The target is the DUF3558 domain-containing protein from Amycolatopsis sp. WAC 01375.

Target sequence: MTTLLDGIRRNVAQGPRSMPVHSYPAPYDLVADPCAAFPAEVFTTITERPTDGLQRDLFSLSETPGSKHNSVEMRCDRAGQVALSEGIAPSVTVSQTVLSVPDPAAAIASVREQCDFSQGEPLSRPIGEASCGDFGADGGQVLFQSGRAMVRISLIAAKTDPATTRENLLKGAEAVYARLTPSP

Starting minibinder: MIFDKLRPLIKDPGVLVVYIGVAIFYERLMEKSIAKGASQERLEKIDRYYIDVFNKEVRIDKKRRQ

Backbone model:
């Protein structure tokens, strides 16, 4: 426990600026990088806006409420470009919570529990073995399982109508999922 | 509301945006749960979950400022 926590803390402290790629302690090094799965193109699919290329990596030991398993959260944020008169720029966050348990059944169960807890709705096109959505007037989020991970994609300050926002967020989630789950 | 008391402490703009999103999702879930007549136990569970999520954002903000 202590050795794992020290490794996780050191990795978080290194940050993603112009530094070398982070080394994740096992078993968290066995999953795809969520920032690699979330290029500017996917941001534009979701928001219909360009992004200034800002991207943030956050790694934290997560004591996820309701979780029965140790986990590490990897997070990637992008913000869009808007005119000053348009208010808050749209922001999209891709968060990957990687469980210490290798069996995908744990991540599937975790997503189902989270979807039930949050009263998420079924997606019109399911993603992974478990998924749900939560959509509002100004954005939403999609939650799905990918391997041993629970993945959340959240959109804030959407500038498109709610129906377009819902479909675009789903398309973006499908694009992230495809990038996290490479072909055999 | 605890989220309102903690918002002024967040300095990183990216963390603040995520925090605002957390607060929106929390408020929507609480409103739906109250409307459905959720038990006091259920409402307290929702509060504890989101307090923990918010405290994580505060920790991330502090690390980014160091």
């Amino acid at each position: 426990m202590t050795t794992l926590l020290d490794g996780i803390r050191r990795n978080v402290a290194q940050g993603p600026r112009s530094m070398p790629v982070h080394s994740y302690p096992a078993p968290y090094d066995l999953v795809a990088d969520p920032c690699a799965a979330f290029p500017a193109e996917v941001f534009t699919t979701i928001t219909e806006r360009p992004t200034d290329g800002l991207q943030r990596d956050l790694f934290s030991l997560s004591e996820t409420p309701g979780s029965k398993h140790n986990s590490v959260e990897m997070r990637c944020d992008r913000a869009g470009q808007v005119a000053l008169s348009e208010g808050i720029a749209p922001s999209v966050t891709v968060s990957q919570t990687v469980l210490s348990v290798p069996d995908p059944a744990a991540a599937i169960a975790s997503v189902r529990e989270q979807c039930d807890f949050s009263q998420g709705e079924p997606l019109s096109r399911p993603i992974g073995e478990a998924s749900c959505g939560d959509f509002g007037a100004d954005g939403g989020q999609v939650l799905f399982q990918s391997g041993r991970a629970m993945v959340r994609i959240s959109l804030i300050a959407a500038k498109t109508d709610p129906a377009t926002t819902r479909e675009n967020l789903l398309k973006g989630a499908e694009a992230v999922y495809a990038r996290l789950t490479p072909s055999p | 509301m605890i989220f309102d008391k903690l918002r002024p402490l967040i300095k990183d703009p990216g963390v603040l945006v995520v925090y605002i999103g957390v607060a929106i999702f929390y408020e929507r879930l609480m409103e739906k749960s109250i409307a459905k007549g959720a038990s006091q136990e259920r409402l307290e569970k929702i509060d504890r979950y989101y307090i923990d999520v918010f405290n994580k954002e505060v920790r991330i903000d502090k690390k980014r400022r160091q």

All structures and binding effects here are computed predictions, and none was measured.

## Candidate 1

Q: What does p.Leu29Tyr do in the binder's second helix?

A: Predicted binding is far weaker. In the parent sequence, the best design so far, Leu29 rests against target Phe117, Ser118 and Gln119. The variant has no reliable pose, perhaps because tyrosine is too bulky there.

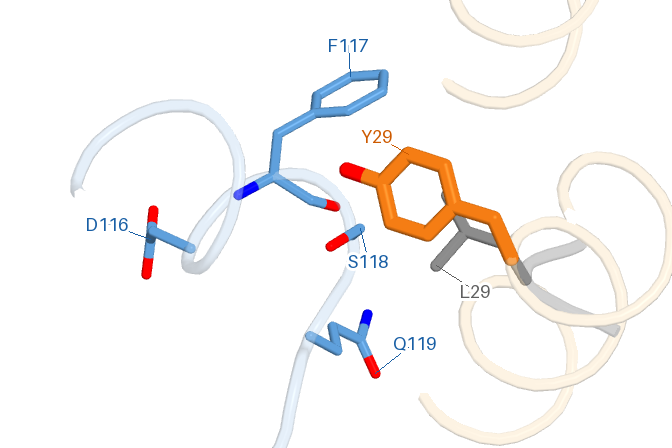
The p.Leu29Tyr swap is overlaid on the parent's pose near target Phe117, Ser118 and Gln119, with the old side chain gray, the new one orange and target residues blue. Each close-up shows one of several predicted models, with close polar atoms joined by dashes; the text follows the consensus of the predictions, so the two can differ.

## Candidate 2

Q: How does p.Leu29Trp/p.Ile60Met fare, across helices 2 and 3?

A: It scores far below the parent sequence, with uncertain placement. Ile60 only grazes target Arg75. Another large ring at 29 may crowd target Phe117, though either swap could be responsible.

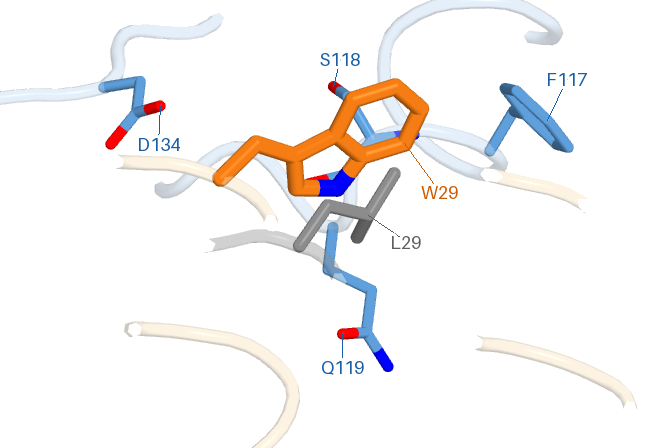
The p.Leu29Trp swap appears with target Phe117, Ser118, Gln119 and Asp134.

## Candidate 3

Q: What follows from reversing a charge in helix 3 with p.Arg64Asp?

A: Predicted affinity is lower, and no dependable pose emerges. Arg64 lies near the like charge of target Arg56, so an acid looks attractive. But it also packs against target Leu58, which short aspartate may not reach.

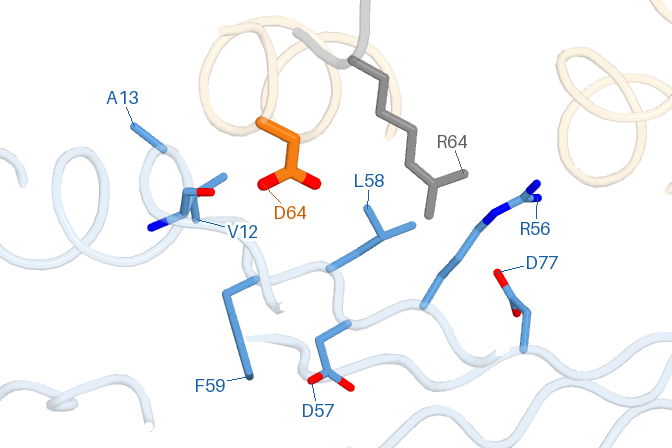
The p.Arg64Asp swap is laid onto the parent's pose beside target Arg56, Asp57, Leu58 and Asp77.

## Candidate 4

Q: What about p.Leu29Gln/p.Lys63Phe?

A: Predicted binding weakens, and the arrangement is unresolved. Lys63, in helix 3, has no lasting target contact. Polar glutamine may suit target Phe117 less than leucine does, but the effects cannot be separated.

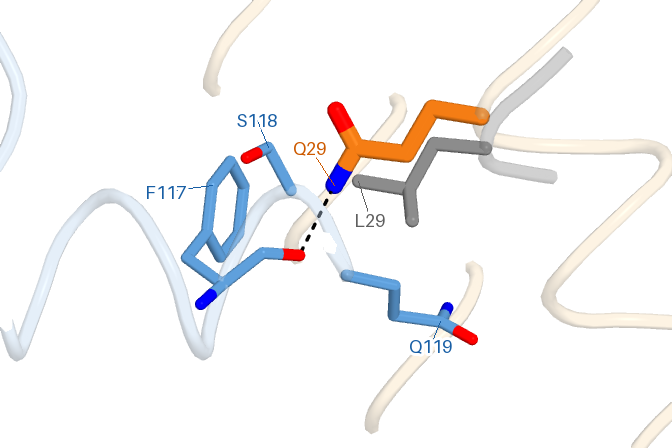
Target Phe117, Ser118 and Gln119 accompany p.Leu29Gln.

## Candidate 5

Q: How does helix 3 take p.Arg42Phe/p.Val53Gly?

A: Predicted affinity is much lower, with no trustworthy pose. Arg42 lies against target Phe117 and hydrogen-bonds to its backbone, a bond phenylalanine's side chain cannot make. Val53 only brushes target Pro65, but glycine could loosen the helix.

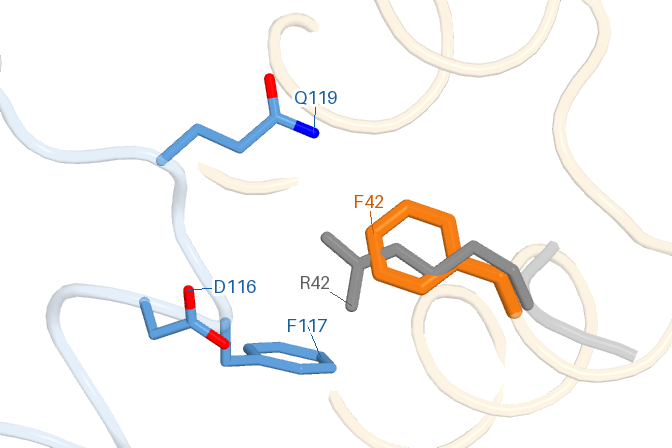
The p.Arg42Phe swap is superimposed on the parent's pose near target Asp116, Phe117 and Gln119.

## Candidate 6

Q: What happens when two arginines change in p.Arg28Lys/p.Arg42Ile?

A: The candidate scores well below the parent sequence and cannot be placed confidently. Lysine keeps the charge with which Arg28, in helix 2, pairs with target Asp134. Isoleucine cannot supply Arg42's hydrogen bond, a plausible but unisolated cause.

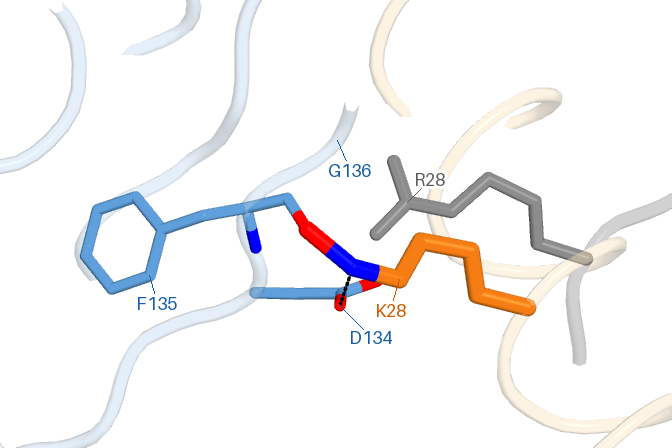
The p.Arg28Lys swap is shown with target Asp134, Phe135 and Gly136.

## Candidate 7

Q: What does p.Asp12Ala do in the loop before helix 2?

A: Predicted binding is weaker, and the pose is in doubt. Asp12 forms a salt bridge with target Arg56. Alanine has no charge to offer, which may explain the drop.

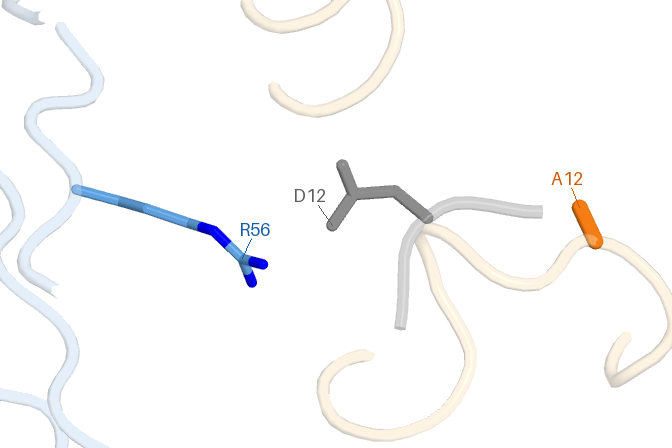
The p.Asp12Ala swap is overlaid on the parent's pose by target Arg56.

## Candidate 8

Q: What comes of enlarging a helix 3 side chain with p.Val53Trp?

A: Predicted affinity falls sharply. Valine's slight contact with target Pro65 might suggest room to fill, yet no convincing complex results. Tryptophan may be too large for that space.

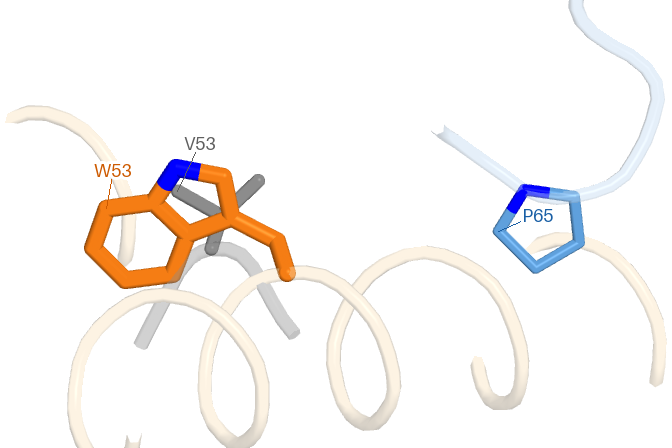
The p.Val53Trp swap appears beside target Pro65.

## Candidate 9

Q: Where does p.Gly14Glu/p.Lys32Leu, both in helix 2, stand?

A: It scores far below the parent sequence, without a settled pose. Gly14 skims target Arg56, and Lys32 skims target Ser118, Gln119 and Asp134. Leucine may fit that polar patch poorly, or position 14 may lack room for glutamate.

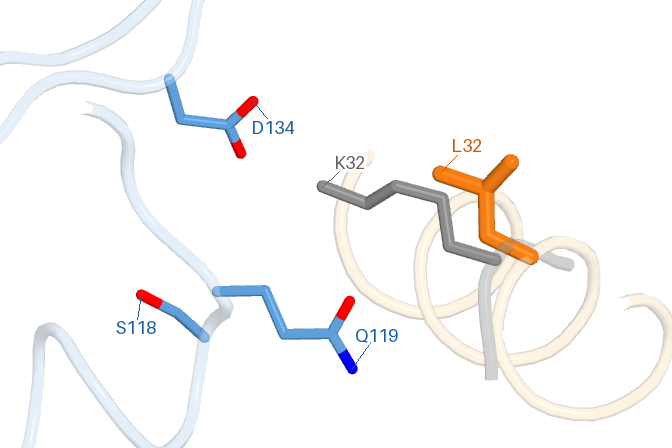
The p.Lys32Leu swap is laid onto the parent's pose near target Ser118, Gln119 and Asp134.

## Candidate 10

Q: What is the effect of p.Arg28Ala/p.Asp52Glu?

A: Predicted affinity is about unchanged, so the parent sequence stays. Ala28 loses the salt bridge to target Asp134, while Glu52, in helix 3, grazes target Pro65 as aspartate did. The pose shifts, and binder Ile60 replaces Val18 against target Arg75. The bridge seems dispensable in this setting.

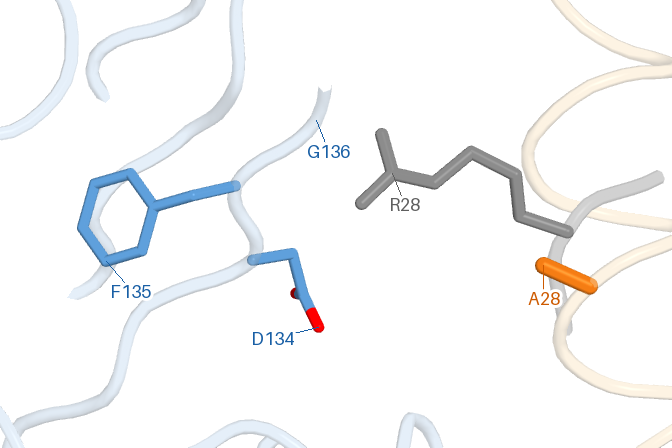
Target Asp134, Phe135 and Gly136 are drawn with p.Arg28Ala.

## Candidate 11

Q: And p.Tyr49Thr/p.Glu57Gln, in helix 3?

A: Predicted binding is weaker, with an uncertain pose. Tyr49 packs against target Pro65 and Phe117 and hydrogen-bonds to target Gln114, while Glu57 pairs with target Arg75. Losing the ring, the charge or both could account for this.

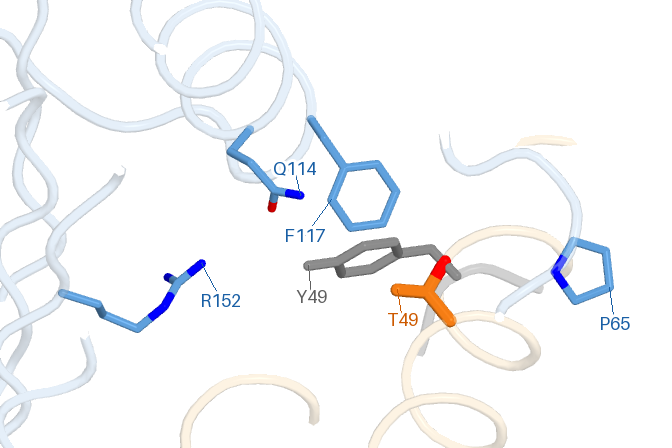
The p.Tyr49Thr swap is shown with target Pro65, Gln114, Phe117 and Arg152.

## Candidate 12

Q: What does p.Lys32His do on its own?

A: Predicted affinity is far lower, and the binder's placement is unclear. Lysine's faint contacts hardly explain so large an effect. Its reach and charge near target Asp134 may matter, and neither histidine nor leucine matches them.

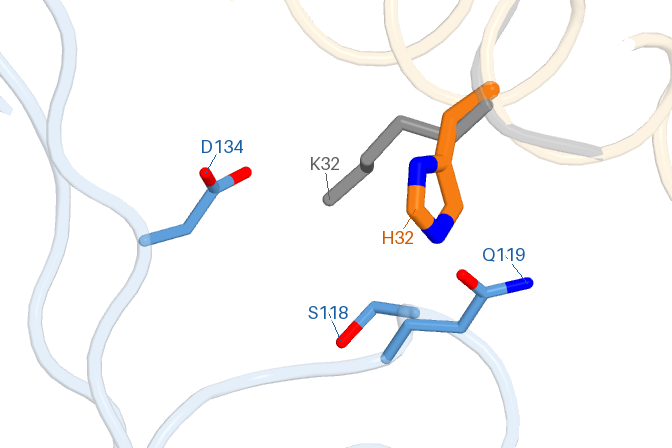
The p.Lys32His swap is superimposed on the parent's pose by target Ser118, Gln119 and Asp134.

## Candidate 13

Q: How does p.Phe25Ser, midway along helix 2, compare?

A: It scores below the parent sequence and yields no firm pose. Phe25 covers target Gly140 and Gln141. Glycine leaves backbone exposed for a flat ring to lie on, and serine is probably too small to substitute.

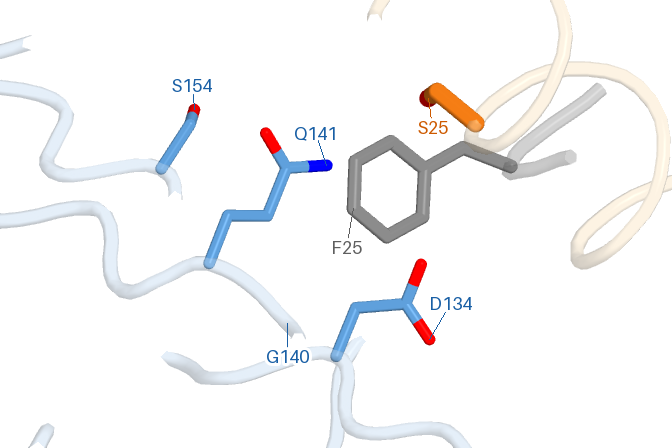
The p.Phe25Ser swap appears with target Asp134, Gly140, Gln141 and Ser154.

## Candidate 14

Q: What results from adding a charge to helix 2 with p.Ile20Lys?

A: Predicted binding is stronger, and this becomes the parent sequence. Ile20 has no stable contact, whereas lysine just reaches target Ile88. Elsewhere, binder Lys56 packs against target Phe59, Lys63 pairs with target Asp57, and Ile60 takes over from Val18 at target Arg75. The benefit may come from this wider adjustment.

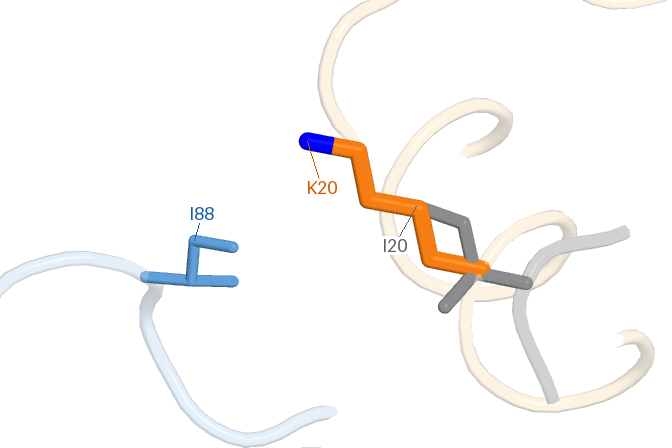
The p.Ile20Lys swap is shown beside target Ile88.

## Candidate 15

Q: What happens with a nonpolar replacement at 25, p.Phe25Leu?

A: Predicted affinity is lower. The parent's ring touches target Gly140, Gln141 and Ile156, but leucine holds no steady contact. Binder Leu29 gains packing against target Phe117, and Lys63 loses its bridge to target Asp57. Taken with serine, this suggests the site wants a broad ring.

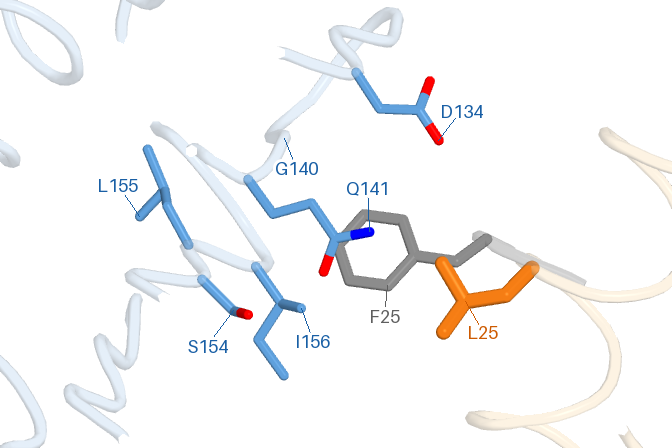
The p.Phe25Leu swap is drawn with target Gly140, Gln141 and Ile156.

## Candidate 16

Q: How does p.Arg28His/p.Asp61Leu fare?

A: It scores above the parent sequence, and both swaps carry forward. His28 hydrogen-bonds to target Asp134 in place of the salt bridge. Position 61, in helix 3, has no steady contact before or after. Binder Leu29 gains packing on target Phe117 and Lys32 bonds to target Ser118's backbone, while Lys63's bridge disappears. This comparison alone credits neither swap.

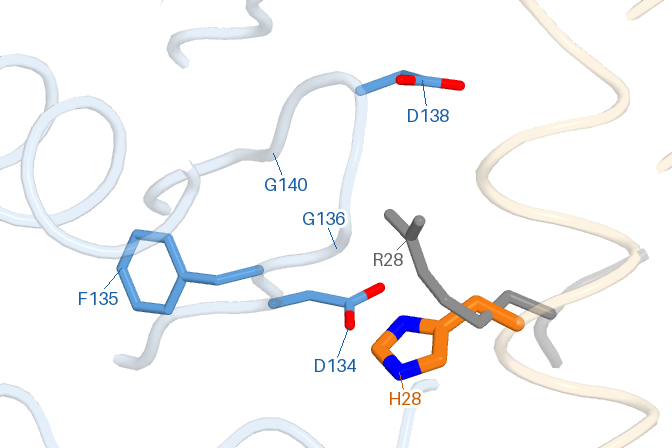
The p.Arg28His swap appears with target Asp134, Gly136 and Asp138.

## Candidate 17

Q: What does returning to arginine with p.His28Arg do?

A: Predicted affinity is higher, giving a new parent sequence. Arginine's long, charged side chain bridges both target Asp134 and Asp138. Binder Val17, Ile24 and Tyr49 gain packing on target Ile88, Asp138 and Pro65 respectively, while the contacts just gained by Leu29 and Lys32 lapse. This design differs from candidate 14 only by p.Asp61Leu, which isolates that swap as a predicted benefit.

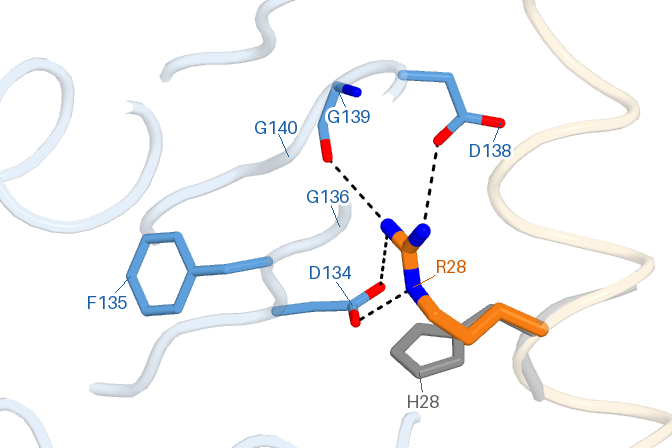
The p.His28Arg swap is shown with target Asp134, Gly136 and Asp138.

## Candidate 18

Q: What about a smaller side chain at 61, p.Leu61Val?

A: Predicted binding is weaker, so leucine stays. Neither residue steadily touches the target, so contacts give no explanation. Leucine favors helices more than valine or aspartate does, and may steady helix 3.

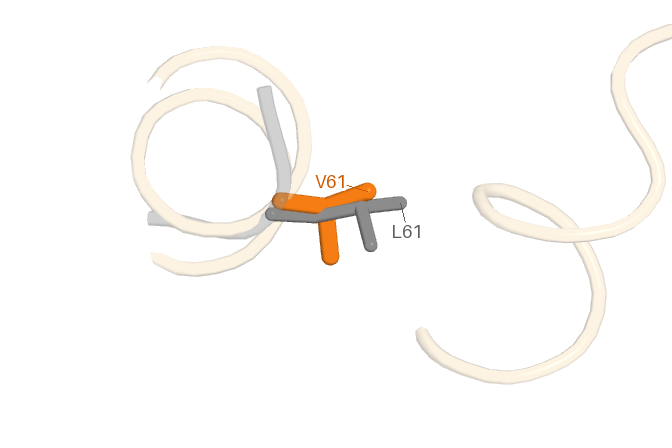
The p.Leu61Val swap is shown with no target residue close enough to draw.

## What the target wants

The best design is candidate 17, carrying p.Ile20Lys/p.Asp61Leu. It scores far above the start, and its interface is predicted with confidence.

Final sequence: MIFDKLRPLIKDPGVLVVYKGVAIFYERLMEKSIAKGASQERLEKIDRYYIDVFNKEVRILKKRRQ

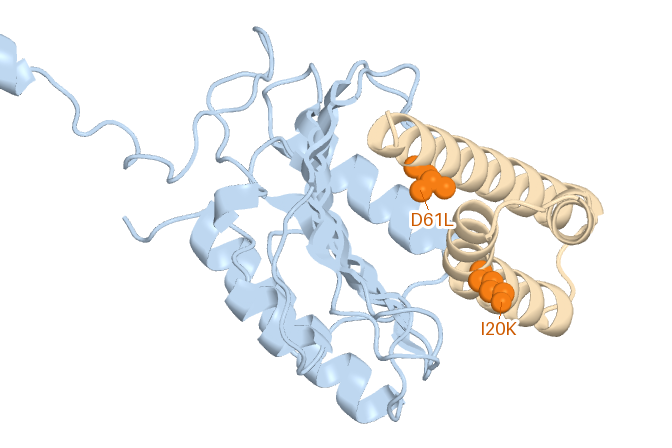
The final complex shows the target in pale blue and the binder in pale orange, with side chains that differ from the start as orange spheres.

In binder helix 2, the predictions favor an aromatic ring at 25 over target Gly140 and Gln141, and leucine at 29 against target Ser118 and Gln119. They favor long positive side chains at 28 and 32, facing target Asp134 and, for Arg28, Asp138. Val17 and Lys20 meet target Ile88.

In helix 3, Arg42, Lys45, Ile46 and Tyr49 surround target Phe117, and Ile60 packs against target Phe59 and Arg75. Complementary charges pair Lys56 with target Glu73, Glu57 with target Arg75, and Arg64 with target Asp57 and Asp77. Most of these helix 3 residues were never changed alone, so their individual worth is uncertain. Away from direct contact, the predictions prefer leucine at 61.

They disfavor large rings at 29 or 53, smaller side chains at 25, histidine at 32, an acid at 64 and alanine in place of Asp12.